Engineer: The target is a betaproteobacterial molybdenum cofactor guanylyltransferase: MIQREQITGLVLAGGRGSRMGGVDKGLQTLDGEPLVQHALRRIAPQVGSLMISANRHPEVYRGYGFPVLPDADTAYPGPLAGFLAGLLHCRTEWMATVPCDTPRFPEDLVATLAAAAGDARAVVAVTEEAGERQRQSVFCLLRADLHVDLAAYLGEGGRKIEWWLERQGCVDVLFDDVGAFFNANTLDELRRLGAA

The starting antibody Fv, numbered sequentially along each chain, is: VH: QVKLQQSGAEFVKAGASVKLSCKTSGYTITDSEMHWVKQSPGQGLEWIGEILPLFGATNYNQKFKGKATLTVDKSSSTAYMHLNSLTSEDSAVYYCTSAQIDTLSWGQGTTVTVSS VL: DIELTQSPLSLPVSLGDQASISCTSSQSVVDFRGNSDLHWYLQKPGQSPKLLIYTASNRASGVPDRFSGSGSGTDFTLKISRVEAADLGIYFCSQSYDVPLTFGGGTKLEIK

Predicted complex (target, then binder):
């Protein structure tokens, strides 16, 4: 059984791609607190240690007291750049990933992924709406030694996280609460997530 | 209604300094990133840098380090940019912008004209 | 720094024509969610720039549906299906993927 002390959490705060262009989404506020702080609070009890993936404003993110990792030193696309940086710096056997823009993710997310791992090296959250399964590909539990495979995949021109996960023989784990994976992209959506 | 009101045109001698202002209204300034952009004659746009009012943190385009200094007065909801050691190459229109998660607002611009 | 190259630099049109402007990035601008951090602005004479399209293909509030953006990764296109007088001015692409934030050189949309 994978124990929480064997897991390092990586909060993905590195994206800049808001719909309206350019804000560091991790530093936008929900109920007066940055989204990254909500995510850190929610994942901290689920893991043994934490890191933050961020490409902009590293001094601000360092103020939360965790290592701040920029993307690996190449212009790789999407979440895989942050995954690689995290895997390279992960000192535990496993790394769990969550994005900063989904502050209501399940409180048992990491434990549920860990329980389903078996012999797999990669586990990913899925949800289901109207009979259609959807991978929540930024919510993963990954063996730290996958940095070798990931670096090779990116070096070969691979770009899609779903194809990389398939290549690893990842295990899909269904979560019943689709709303827990709701991510905020607008001020109205942030307001909807707020306690007020 | 997010509104950014910039200070008026500046006519200054080479070697002098200028401090431009950008007063915000219609939102809470600490919910935004404040950015400054230079538009040179011939209409090129260059990002100068940013300041995060909540944190006071700044990030500058390397080209403008030492030239520009960004500050914010949260009590007056006003962002400032100080430009030092002005030369004719600094003659331009300077814009402030305010970015939130799904919005981007621009000030009207401040023209700086540097004479020798 | 990420360079953005716009083409053409000048685009003369007749009112009612379709217009197409390209923007090529020196490297990928795809964020951790898979969105392209590439945006389009229109600057009308005597005005500040105004956001038209964000994240490659999304129209900003109040922008007519005759404006559309497409592309991913490094190659992006802004299309105007039926040019109106209000559309004349200079169009810029910009990227917010990495610092420094950068802009394309601009495309002037003008009457023939």

Analyst: All structures and binding effects here are computed, not measured at the bench.

Engineer: What about heavy-chain I101G with light-chain D31N? I101 lies against target K25 and N185 through L187, and its backbone hydrogen-bonds to S18 and Q28. D31 only grazes the target.

Analyst: The calculation disfavors this mutant. G101 makes no lasting contact, and its neighbors lose target L187. The missing hydrophobic side chain is the likelier cause, though neither swap appears alone.

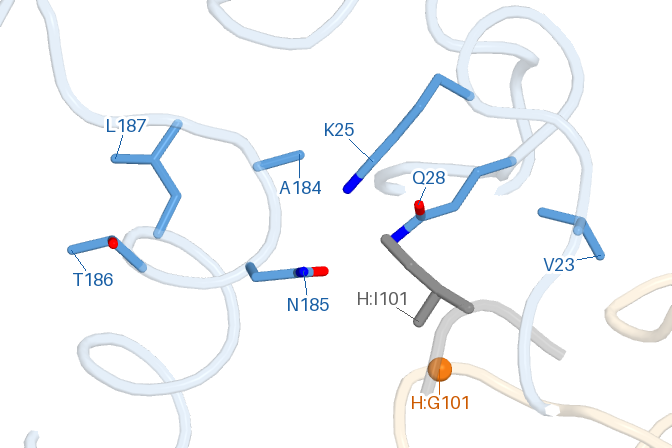
Heavy-chain I101G near target K25, Q28 and L187, with the old side chain gray, the new orange and target residues blue. The close-ups each come from a single predicted structure, whose polar contacts are dashed; the discussion ignores those that don't recur across predictions.

Engineer: And light-chain G34E/L101I? G34 has no consistent partner, and L101 brushes target R56.

Analyst: That is expected to enhance affinity, so it becomes the parent sequence. E34 hydrogen-bonds to the backbone of target I161, and I101 settles against S18 and M20. Either new contact could contribute.

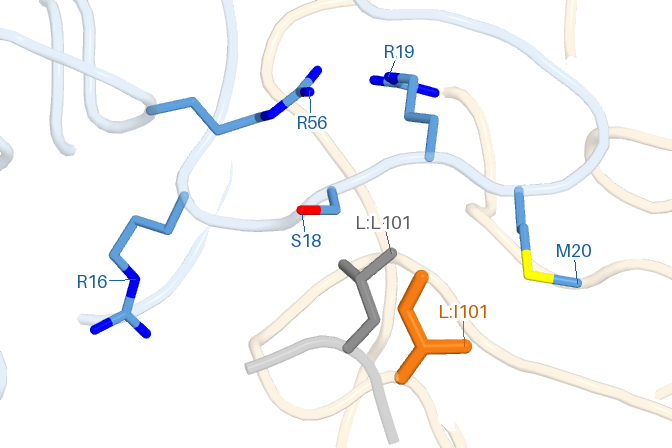
Light-chain L101I with target S18, M20 and R56.

Engineer: How does heavy-chain E33N/E50D fare? Both glutamates form salt bridges with target R56. E33 also contacts V23 and the D24 backbone, while E50 hydrogen-bonds to S18 and H57.

Analyst: It is predicted to be highly deleterious, with no reliable binding arrangement. One charge disappears and both side chains shorten, probably leaving R56 poorly paired.

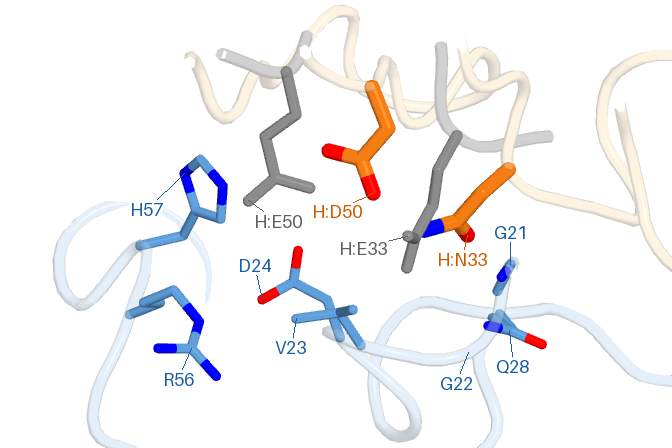
Heavy-chain E33N/E50D with target D24, R56 and H57.

Engineer: Consider heavy-chain T97R/L104V. T97 skims target M20, and L104 rests on M20 and G21.

Analyst: This comes out ahead in the prediction and is carried forward. Both new residues touch only lightly, but heavy-chain A99 now meets target G21, and light-chain L51 and Y54 meet M20 and R19. Other M20 contacts vanish, so the benefit may lie in repacking around this loop.

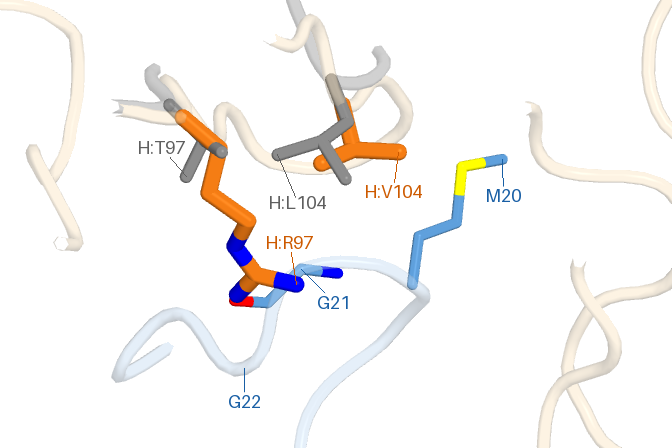
Heavy-chain T97R/L104V with target M20, G21 and G22.

Engineer: What of heavy-chain E33Q/E50Q, at the two glutamates bridging to target R56?

Analyst: It is strongly disfavored by the calculation, which cannot place the antibody with confidence. Glutamine keeps the length and can still hydrogen-bond, suggesting that negative charge matters at one or both positions.

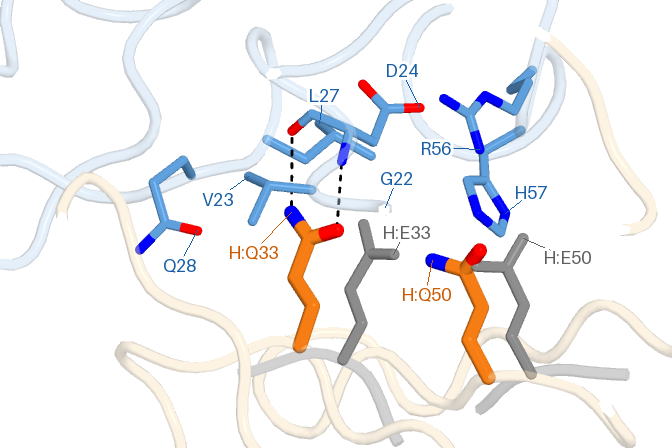
Heavy-chain E33Q/E50Q with target D24, R56 and H57.

Engineer: Take heavy-chain D102S with light-chain S96G. D102 touches target T186 and hydrogen-bonds to the L187 backbone. S96 sits loosely beside G17 through R19 and G22.

Analyst: The mutant is predicted to be neutral, and the parent sequence stays. S102 hydrogen-bonds to target D188 and R192, and the G96 backbone to S18. Some packing is lost elsewhere, so gains and losses may cancel.

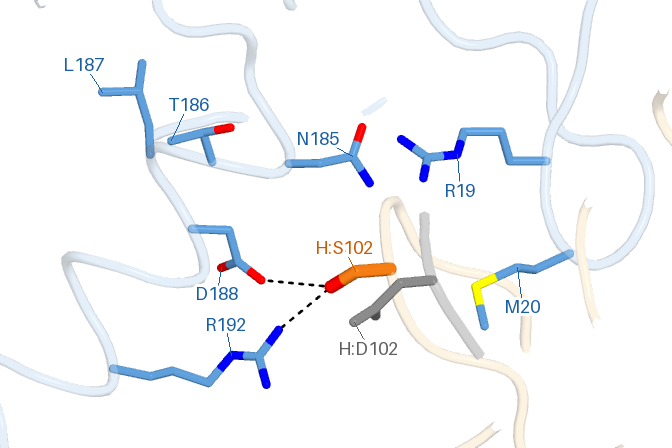
Heavy-chain D102S with target T186, L187, D188 and R192.

Engineer: And heavy-chain L52F/I101E? L52 leans on target H57, while I101 contacts K25, N185 through L187, and L190.

Analyst: This falls far behind in the prediction, without a dependable model of the complex. A charge beside the target's leucines could be costly, as could a bulky ring beside H57.

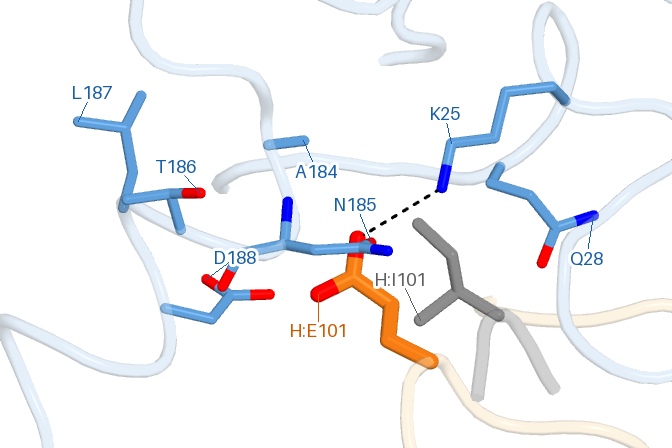
Heavy-chain I101E with target K25, N185 and L187.

Engineer: What happens with heavy-chain E33P/L52T? E33 engages target V23, D24 and R56, and L52 covers H57.

Analyst: Affinity is expected to drop sharply, and no convincing placement emerges. Proline cannot form the salt bridge and constrains the backbone, while threonine offers less nonpolar surface. Both may hurt.

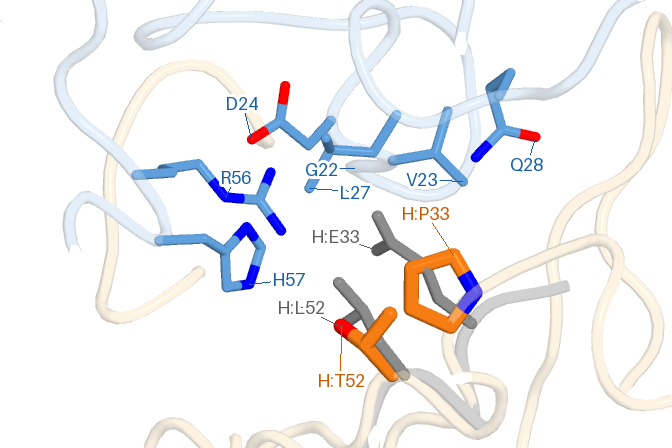
Heavy-chain E33P/L52T laid onto the parent sequence's pose, with target D24, R56 and H57.

Engineer: Suppose heavy-chain L52N accompanies light-chain V30I. L52 contacts target H57, and V30 shares a backbone hydrogen bond with G78.

Analyst: That is predicted to be very harmful. I30 reaches target P79, but N52 only grazes L27 and H57. Heavy-chain E33 loses target V23 and sits near the like-charged D24. The leucine may help keep this acidic region aligned.

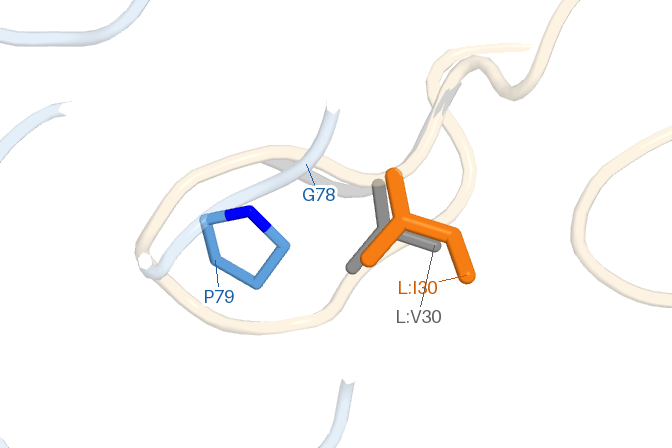
Light-chain V30I with target G78 and P79.

Engineer: How about heavy-chain L52K/V104F? L52 rests on target H57, and V104 is in light contact with M20 and G21.

Analyst: The calculation strongly disfavors it. K52 forms a salt bridge with target D24, and F104 presses against M20 and G21. However, the antibody shifts, and heavy-chain E33 and E50 both lose target R56. The new bridge apparently cannot make up for those two.

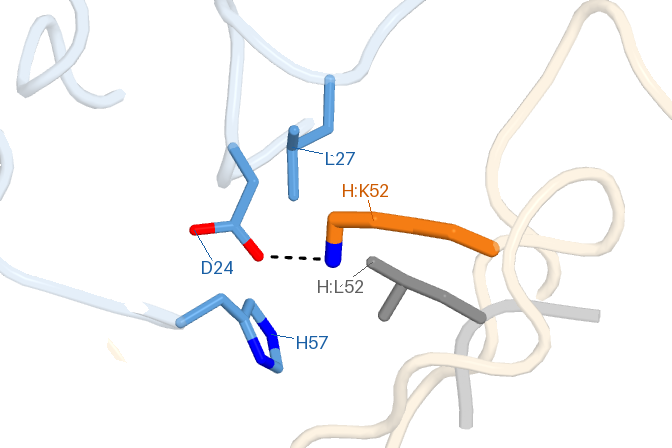
Heavy-chain L52K with target D24, L27 and H57.

Engineer: And heavy-chain D31H/R97Y? D31 brushes target Q28 and T29, and R97 brushes G21.

Analyst: The pair is predicted to be harmless but no improvement, so the parent sequence is retained. H31 stays peripheral, and Y97 lies against target G21. Both positions seem tolerant, perhaps because little depends on their contacts.

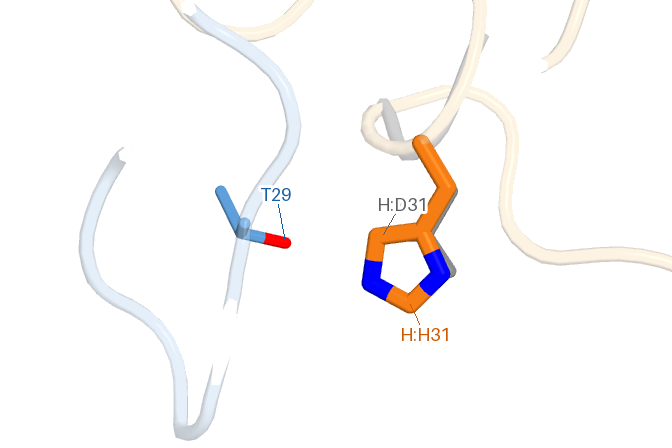
Heavy-chain D31H with target T29.

Engineer: What about heavy-chain E33V with light-chain S96Q? E33 holds target V23, D24 and R56, while S96 skirts G17 through R19 and G22.

Analyst: This mutant comes out far behind in the prediction, with its placement unresolved. Valine cannot pair with target R56, which fits the earlier E33 swaps, although glutamine might also crowd the target loop.

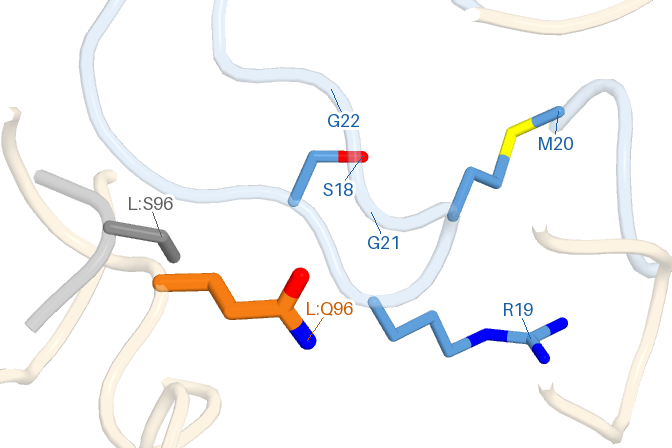
Light-chain S96Q with target S18, R19 and G22.

Engineer: Consider heavy-chain I101Y with light-chain R33L. I101 lies along target K25, N185 through L187, and L190. R33 contacts target P99 and N183, forms a salt bridge with D101 and hydrogen-bonds to T102.

Analyst: It is predicted to be beneficial and becomes the parent sequence. Y101 spreads across target Q28, T29, L35, A184 through L187, and L190. Its backbone hydrogen-bonds to Q28, and it also bonds to the T29 backbone. L33 has no stable partner, so the ring's broader fit probably outweighs the arginine's lost contacts, though the swaps are not separated.

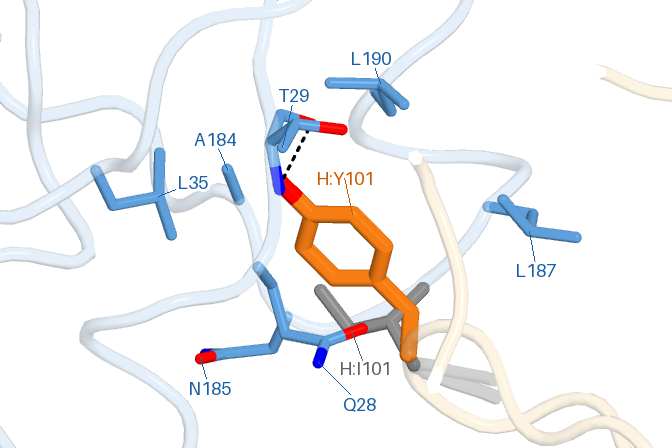
Heavy-chain I101Y with target Q28, T29, L35, L187 and L190.

Engineer: And heavy-chain E33I with light-chain D37Y? E33 contacts target V23, D24 and R56. D37 touches G17 and hydrogen-bonds to the S18 backbone.

Analyst: That is expected to reduce affinity greatly, and no trustworthy arrangement appears. Isoleucine removes a partner for target R56, and tyrosine may be too large beside G17.

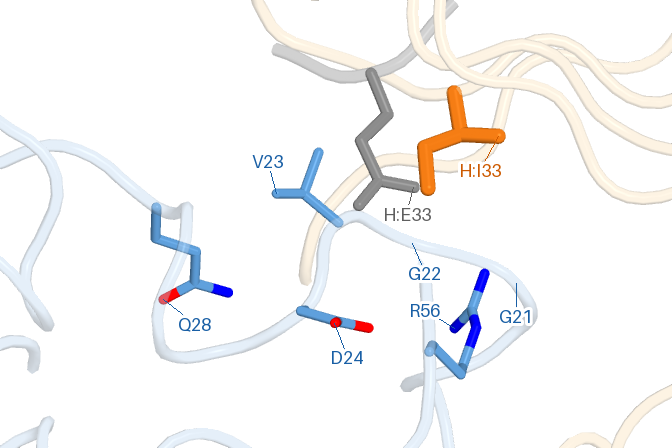
Heavy-chain E33I with target V23, D24 and R56.

Engineer: Which design comes out best overall?

Analyst: The one with heavy-chain T97R/I101Y/L104V and light-chain R33L/G34E/L101I. It is far ahead of the start in the prediction, with a confidently modelled interface: VH: QVKLQQSGAEFVKAGASVKLSCKTSGYTITDSEMHWVKQSPGQGLEWIGEILPLFGATNYNQKFKGKATLTVDKSSSTAYMHLNSLTSEDSAVYYCRSAQYDTVSWGQGTTVTVSS VL: DIELTQSPLSLPVSLGDQASISCTSSQSVVDFLENSDLHWYLQKPGQSPKLLIYTASNRASGVPDRFSGSGSGTDFTLKISRVEAADLGIYFCSQSYDVPITFGGGTKLEIK

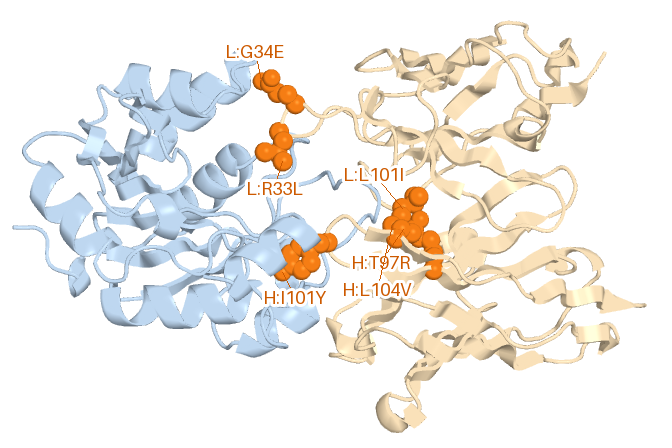
The final complex, with the target pale blue, the binder pale orange and side chains that differ from the start as orange spheres.

Engineer: What does this target want from a binder?

Analyst: The predictions favor glutamates at heavy-chain 33 and 50, paired with target R56, and leucine at heavy-chain 52 against target L27 and H57. At heavy-chain 101, they favor a large uncharged side chain, with tyrosine spanning the surface from target Q28 to L190.

Target M20 is covered by hydrophobic residues, including heavy-chain V104 and light-chain L51 and Y54. Light-chain D37 and S96 hydrogen-bond to the neighboring target backbone, while light-chain E34 and D98 pair with target K160 and R16.

Heavy-chain 31, 97 and 102 look more forgiving. The predictions argue against replacing heavy-chain E33, E50 or L52, or putting glycine or glutamate at heavy-chain 101. Since every swap comes with a partner, these preferences remain inferences.